The binder covers a largely helical surface of a Sel1 repeat family protein from Actinomycetes, where hydrophobic side chains near the N-terminus and on neighboring helices lie beside glutamates and histidines. All structures and binding outcomes here are computed by a model rather than measured.

Target sequence: MFSLPEILAKLADPDREAPGDPELRELFERDQDDRRDGVLRDGGGGRDLARRARCMEKFAAGEVRSPGDYYHLAMVMQHGGLAEHYHLAFELSRRAADAGCRPARRSAAAALDRWLLHMGLPQRYGTQYVDTGGHWSLYRVDPVTTDAERAVWDVPPLAEALARAEEMNRADGPR

Starting design, a three-helix minibinder of 72 residues: MTIEEALEIGEELGFDVDDPEERVEVILLAIVAAIMLARAKAEEGDDEITEEDYEEAVRLFLEFKQKQRKQQ

The predicted pose of the binder on its target:
């Protein structure tokens, strides 16, 4: 297993020339399948745990190398239940995005917002929604953040996020 | 500090490092502790992180998380 200094050094410099790790891609694809299918009962929770465990073993072994690997690991981590999952997901996604992995831009913003939400703080970009008694609303957003800042991370303007909350409530309305 | 040394600290502090779930949690917490330590050092303008710094950061964070788990 790698040392902590070696892991920090890897985090500082994703290897753009490394081939993507096919197991990390597979774990990511299975994670995304569970979100699309909405099957997150007890068994779904166990699959999330197993995928996170395997990802962390590969990370500790120095097998997470390319920007795409960072992105896949981050996506699996952000479905964990600990603040540390969101923290690590943000660090990985941000570095993947800086290294040219475009899908990781929005993922970095989402991970940071999940981290802030878990800590009870206003979200930065406006990517997270909460359901209170059957009513969806955009979780409170730091008012200092501009739409120009959102665009850097491929996050829609705030007005679009608010409109999406309205749409979610129509879908869950008295039908 | 190696991941194996972090696992030894976790075991000392009461994590069951033979349980795959707890083992992976200790690894996660150790890595996050190191990230926070590196950020704190950079903010102080000090780019040297000693083995004692890693051990202290990892131990304190694992102690905090283990106490938090017991209170729940």
């Amino acid at each position: 297993m790698f040392s902590l200094p070696e892991i920090l050094a890897k985090l500082a410099d994703p290897d753009r020339e490394a081939p993507g790790d096919p197991e990390l891609r597979e774990l990511f694809e299975r994670d995304q399948d569970d979100r699309r299918d909405g099957v997150l009962r007890d068994g779904g929770g166990g699959r999330d745990l197993a995928r996170r465990a395997r990802c962390m073993e590969k990370f500790a072994a120095g097998e997470v190398r390319s920007p795409g690997d960072y992105y896949h690991l981050a996506m699996v981590m952000q479905h964990g239940g600990l603040a540390e999952h969101y923290h690590l997901a943000f660090e990985l996604s941000r570095r993947a995005a800086d290294a040219g992995c475009r899908p990781a831009r929005r993922s970095a913003a989402a991970a940071l917002d999940r981290w802030l939400l878990h800590m009870g703080l206003p979200q930065r970009y406006g990517t997270q929604y909460v359901d209170t008694g059957g009513h969806w609303s955009l979780y409170r957003v730091d008012p200092v953040t501009t739409d120009a800042e959102r665009a850097v991370w491929d996050v829609p303007p705030l007005a679009e996020a608010l409109a999406r909350a309205e749409e979610m409530n129509r879908a869950d309305g008295p039908r | 500090m190696t991941i194996e040394e972090a696992l030894e600290i976790g075991e000392e502090l009461g994590f069951d490092v033979d349980d795959p779930e707890e083992r992976v949690e200790v690894i996660l917490l150790a890595i996050v502790a190191a990230i926070m330590l590196a950020r704190a050092k950079a903010e102080e303008g000090d780019d040297e992180i000693t083995e004692e710094d890693y051990e202290e950061a990892v131990r304190l964070f694992l102690e905090f998380k283990q106490k938090q788990r017991k209170q729940q």

Each step makes substitutions in the working design, the best binder so far, and is compared with it.

## Step 1: Ile3Arg, Ala30Asp, Val32Ala

Binder Ile3, in helix 1, rests against target Met1 and Ile7 and shares a backbone hydrogen bond with Phe2. In helix 2, Ala30 grazes target Leu4, and Val32 meets target Glu84 and His87. The predicted outcome is a large loss of affinity. No reliable complex emerges, possibly because two new charges face hydrophobic surface.

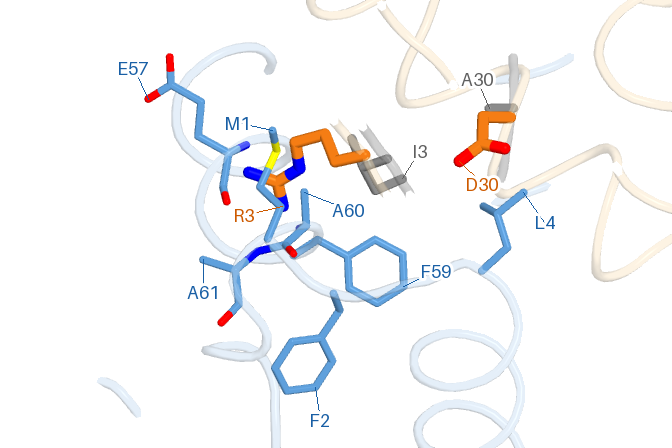
Ile3Arg and Ala30Asp laid onto the earlier pose near target Met1, Phe2 and Leu4, with old side chains gray, new ones orange and target residues blue. In every panel, a dashed line is a polar contact in that particular model; the text follows the consensus of the predictions, so the two can differ.

## Step 2: Glu4Lys, Ile31Leu, Phe61Leu

Glu4, in helix 1, has no steady partner. Ile31, in helix 2, contacts target Ile7 and Phe59, while Phe61, in helix 3, contacts target Glu84. The variant is predicted to greatly underperform the working design. Its placement is uncertain, and no single substitution can be blamed.

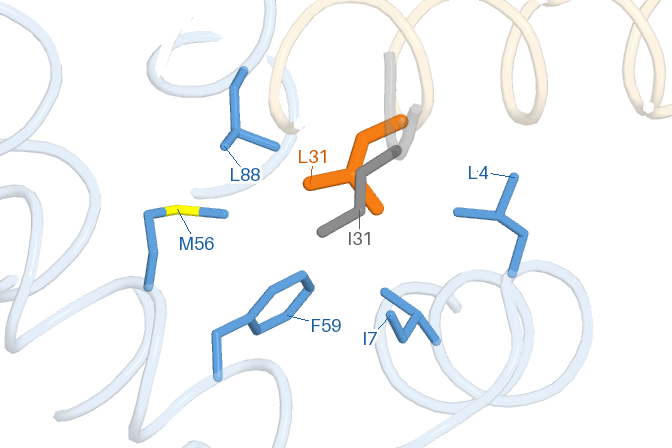
Ile31Leu near target Ile7, Met56 and Phe59.

## Step 3: Glu4Arg, Leu7Val, Lys65Ala

Binder Glu4 lacks a steady contact, nearby Leu7 brushes target Met1, and Lys65, in helix 3, forms a salt bridge with target Glu84. With these substitutions, the complex is expected to be far less stable. The bridge disappears and binder Val24 and Ile31 lose packing, although Phe64 reaches target Met119. Binder Glu25 approaches target Glu84, suggesting that repulsion replaces attraction.

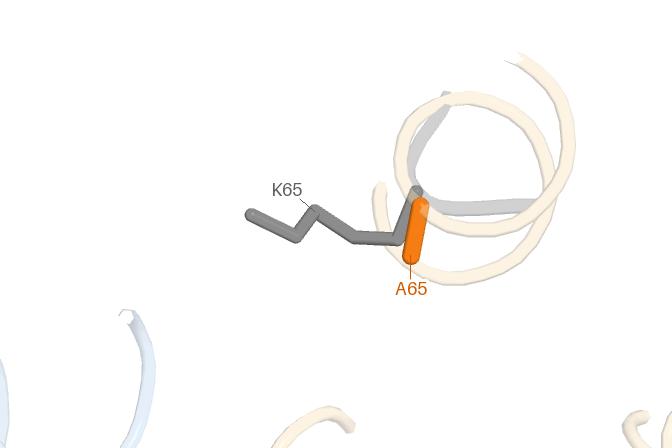
Lys65Ala, with the old binder laid onto the new pose and no target residue close enough to draw.

## Step 4: Arg23Ile

Arg23, in helix 2, only skims target Met1. The change severely hurts predicted binding. No dependable pose remains, which so slight a contact does not explain.

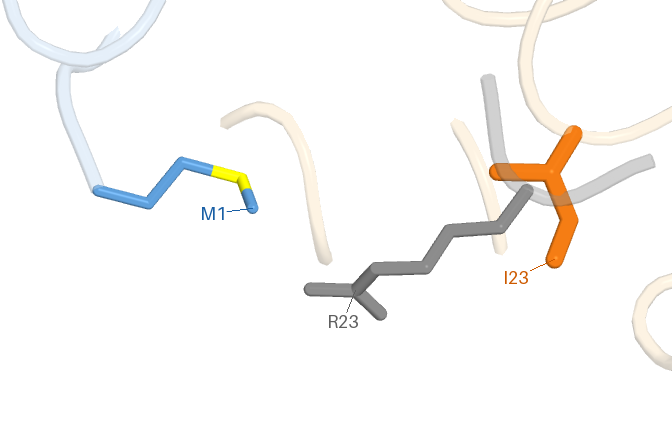
Arg23Ile near target Met1.

## Step 5: Ile31Arg

Binder Ile31 sits against target Ile7 and Phe59. The prediction is a large loss of affinity. The binder cannot be placed reliably, probably because this hydrophobic patch offers little to compensate a buried charge.

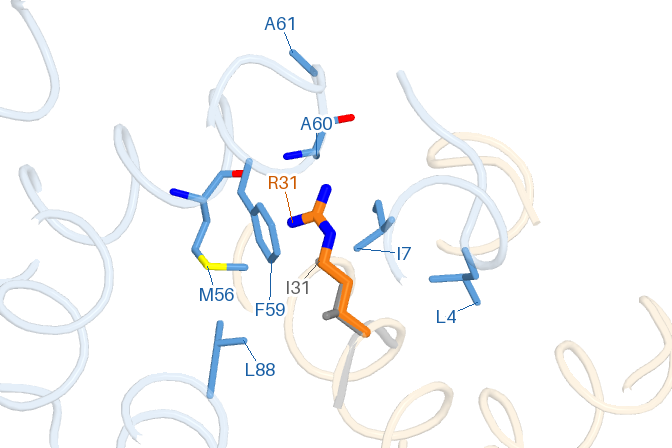
Ile31Arg laid onto the earlier pose near target Ile7, Met56 and Phe59.

## Step 6: Leu29Tyr

Leu29, in helix 2, lies against target Glu84. The variant outperforms the working design in predicted binding, and Leu29Tyr is carried forward. Tyrosine keeps that contact and adds target Leu82, while binder Glu4 settles against target Met1. The larger ring plausibly covers more surface, with a hydroxyl suited to partial exposure.

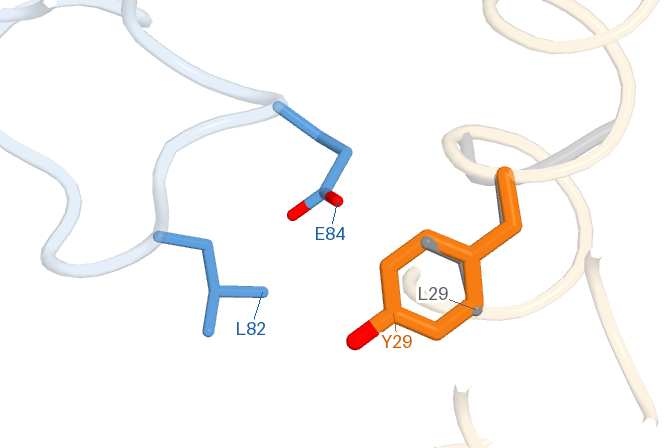
Leu29Tyr near target Leu82 and Glu84.

## Step 7: Leu7Lys, Ala34Met, Arg39Ser

Binder Leu7 grazes target Met1. In helix 2, Ala34 fits against target Leu4 and Leu8, and Arg39 lightly touches target Glu91. The modelled complex becomes much less stable. Met34 contacts target Leu4 and Pro5, the other new residues hold no steady contact, and binder Ile3 trades its partners for target Leu4. Extra bulk at position 34 may displace helix 1, though that substitution is not isolated.

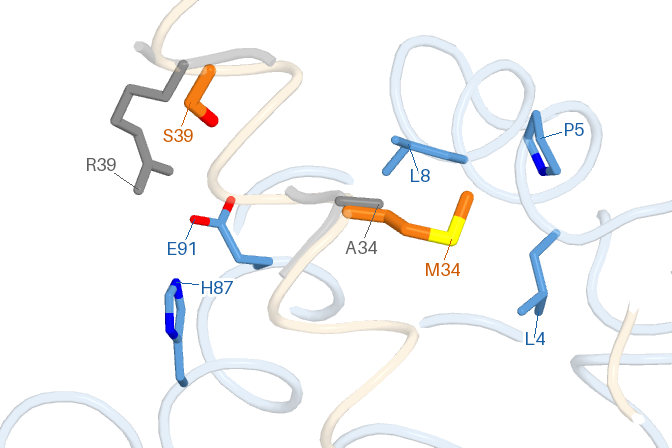
Ala34Met and Arg39Ser near target Leu4, Pro5, Leu8 and Glu91.

## Step 8: Tyr29Leu, Ala30Val, Val58Met

Binder Tyr29 spans target Leu82 and Glu84, while Ala30 and, in helix 3, Val58 just reach target Leu4. These changes sharply hurt predicted binding. Val30 and Met58 both press on target Leu4, but the Leu82 contact goes. Losing tyrosine likely contributes, and crowding around Leu4 may add to the cost.

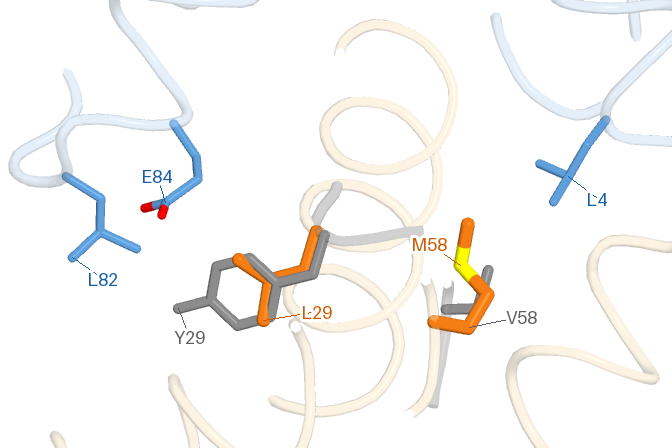
Tyr29Leu and Val58Met near target Leu4, Leu82 and Glu84.

## Step 9: Ile27Met

Ile27, in helix 2, has marginal contact with target Met56 and Ala60. Predicted affinity is essentially unchanged. Methionine lies more firmly against Met56, apparently adding little, and is not retained.

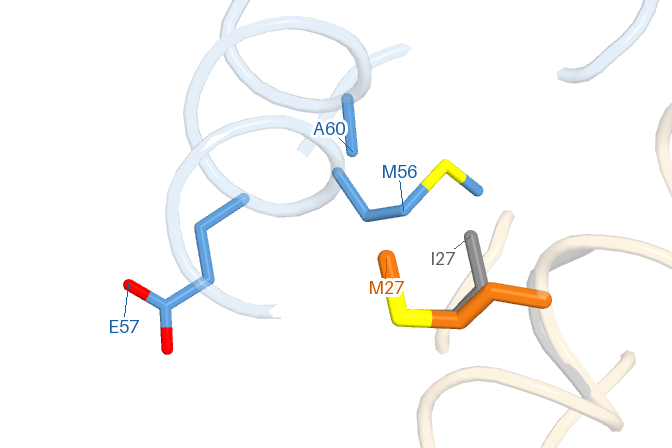
Ile27Met near target Met56, Glu57 and Ala60.

## Step 10: Arg23Val

Binder Arg23 brushes target Met1. The variant is predicted to underperform the working design. Valine has no steady partner, binder Ile3 loses its hydrogen bond to target Phe2, and Glu4 leaves target Met1. Like isoleucine, valine is hydrophobic and beta-branched, which may suit this helical position poorly.

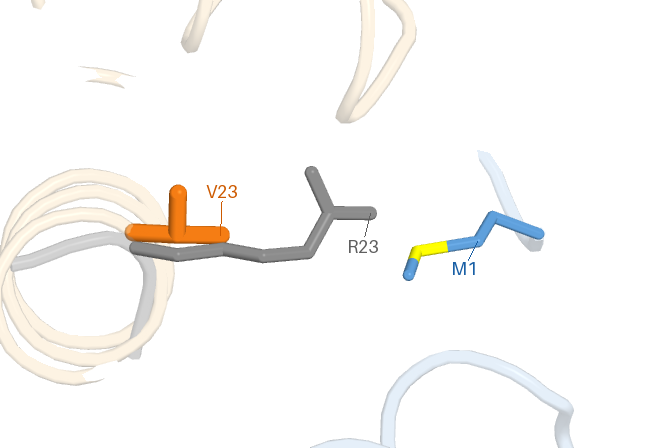
Arg23Val near target Met1.

## Step 11: Val32Ile

Binder Val32 contacts target Glu84 and His87. With isoleucine, the complex is expected to be about as stable as before. Ile32 also reaches target Leu88, but binder Met36 and Glu4 lose contacts, perhaps offsetting the gain. Valine stays.

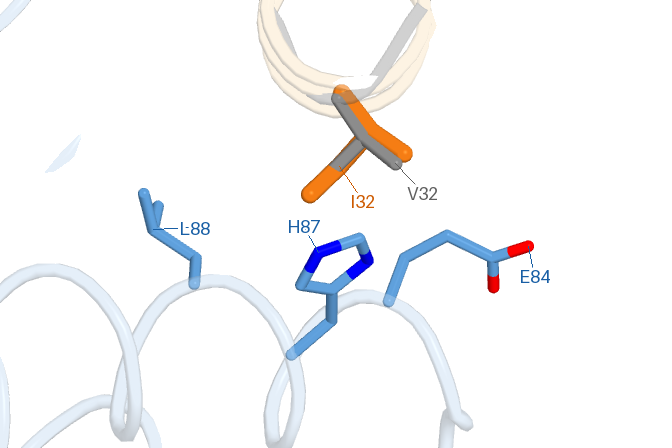
Val32Ile near target Glu84, His87 and Leu88.

## Step 12: Pro20Glu, Glu25Asn, Phe61His

In helix 2, Pro20 has no steady partner and Glu25 skims target Leu82. Binder Phe61 rests on target Glu84. Together the substitutions help predicted binding, and all three are carried forward. His61 hydrogen-bonds to target Glu84, Asn25 grazes target Leu82 and His85, and Glu20 meets target Ala53 despite the like charge of nearby Glu57. A polar partner for Glu84, with less negative charge nearby, may explain the gain, but the contributions cannot be separated.

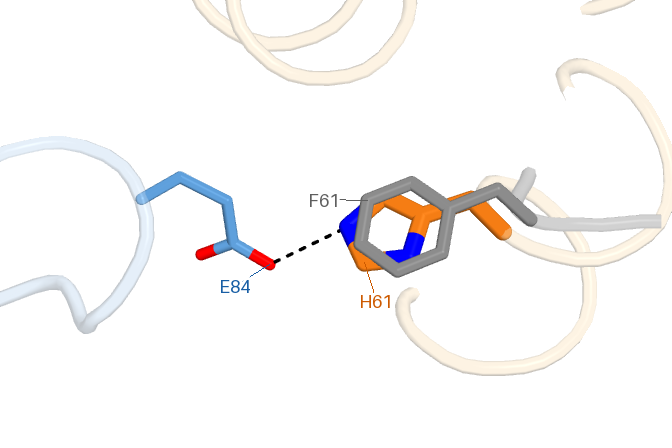
Phe61His near target Glu84.

## Step 13: Glu4Asp, Arg23Lys, Ile31Met

Binder Glu4 contacts target Met1, Arg23 now has no steady partner, and Ile31 meets target Ile7 and Phe59. The predicted outcome is a loss of affinity. Asp4 and Lys23 make no lasting contact, while Met31 keeps target Phe59 but exchanges Ile7 for Met56 and Ala60. A looser hold on the target's N-terminal region may be responsible.

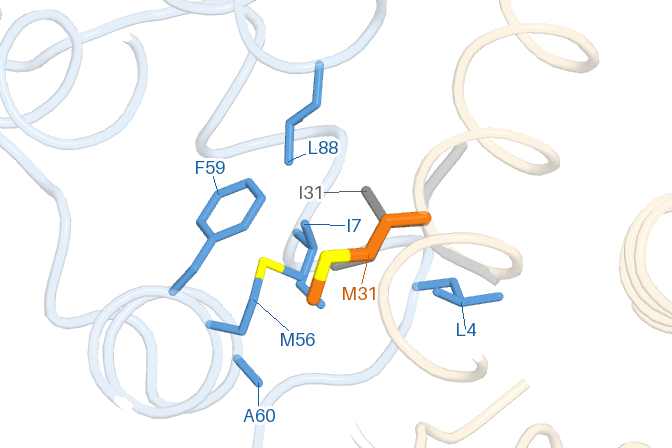
Ile31Met near target Ile7, Met56, Phe59 and Ala60.

## Step 14: Ile27Met

Binder Ile27 now lightly touches target Met1, Met56 and Ala60. The variant is predicted to perform like the working design. Methionine again leans on target Met56 without clear benefit, suggesting a tolerant position, and isoleucine stays.

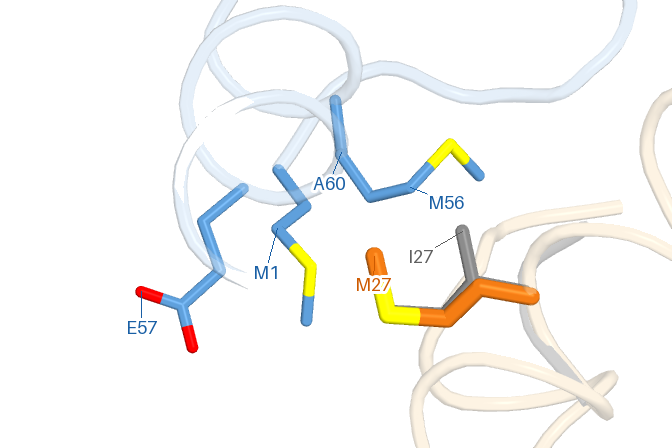
Ile27Met near target Met1, Met56 and Ala60.

## Step 15: Lys65Arg

Binder Lys65 lies along target Glu84 and forms a salt bridge with it. The change is neutral for predicted binding and is not kept. Arginine preserves the bridge, so either positive side chain appears adequate.

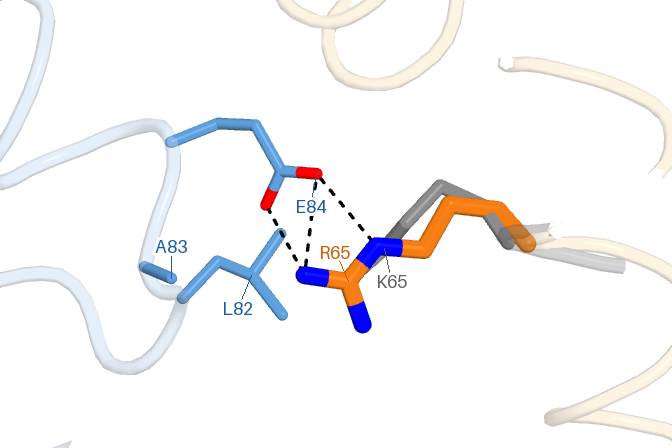
Lys65Arg near target Leu82, Ala83 and Glu84.

## Step 16: Ile27Met, Val32Ile, Lys65Arg

Binder Ile27 skims target Met1, Met56 and Ala60, Val32 meets target Glu84 and His87, and Lys65 pairs with that glutamate. The modelled complex stays about as stable. Met27 engages target Met56, Ile32 adds target Leu88, and Arg65 keeps the bridge. These individually neutral substitutions show no evident synergy and are not adopted.

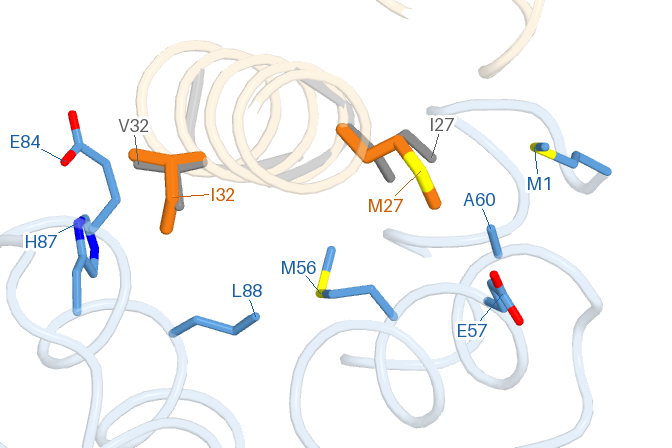
Val32Ile and Ile27Met near target Met56, Glu84, His87 and Leu88.

## Step 17: Glu4Arg, Glu21Val, Tyr54Leu

Binder Glu4 contacts target Met1, and Glu21, in helix 2, contacts target Leu49. Tyr54, in helix 3, covers target Leu4, Pro5 and Leu8. The changes are neutral for predicted binding and are not kept. Arg4 only grazes its partner, Val21 retains its contact, and Leu54 loses target Leu8. New packing by binder Ile27, Ala30 and Ala38 may compensate.

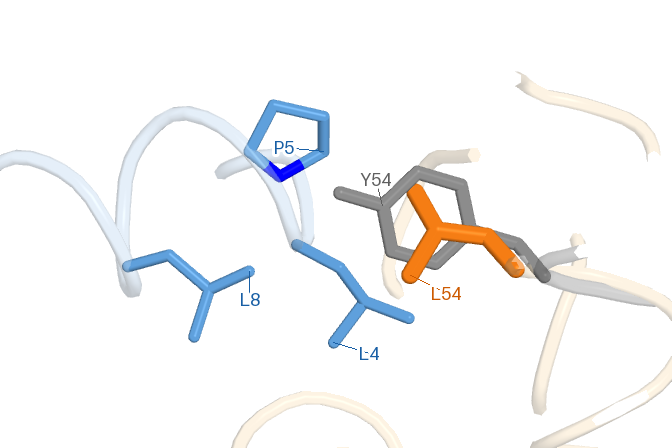
Tyr54Leu near target Leu4, Pro5 and Leu8.

## The resulting design and the target's preferences

The best design overall carries Pro20Glu, Glu25Asn, Leu29Tyr and Phe61His. It is predicted to bind better than the starting design, with a confidently modelled interface.

Final sequence: MTIEEALEIGEELGFDVDDEEERVNVILYAIVAAIMLARAKAEEGDDEITEEDYEEAVRLHLEFKQKQRKQQ

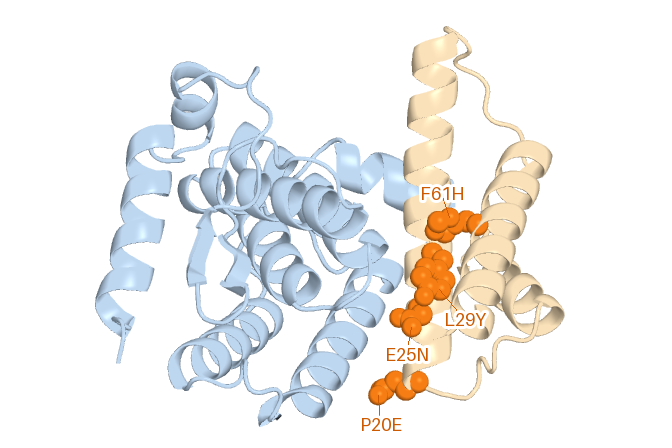
The final complex, with the target pale blue, the binder pale orange and side chains that differ from the start as orange spheres.

The predictions favor a hydrophobic face on binder helix 2, built from Val24, Leu28, Ile31, Val32, Ala34 and Ile35, with binder Met1 and Ile3 holding the target's N-terminal region. Around target Glu84, they favor tyrosine at position 29 and lysine or arginine at 65. A hydrogen-bonding His61 is supported as part of a set with Glu20 and Asn25. Binder Arg39 supplies another salt bridge, to target Glu91.

Positions 21, 27, 32 and 54 tolerate the hydrophobic alternatives tried, but added contact alone does not ensure a predicted gain. The predictions disfavor arginine at 31 and beta-branched hydrophobic residues at 23. Less certainly, because those substitutions come in groups, they also disfavor leucine or methionine at 31, charge at 3 or 30, extra bulk facing target Leu4, and loss of the positive charge at 65.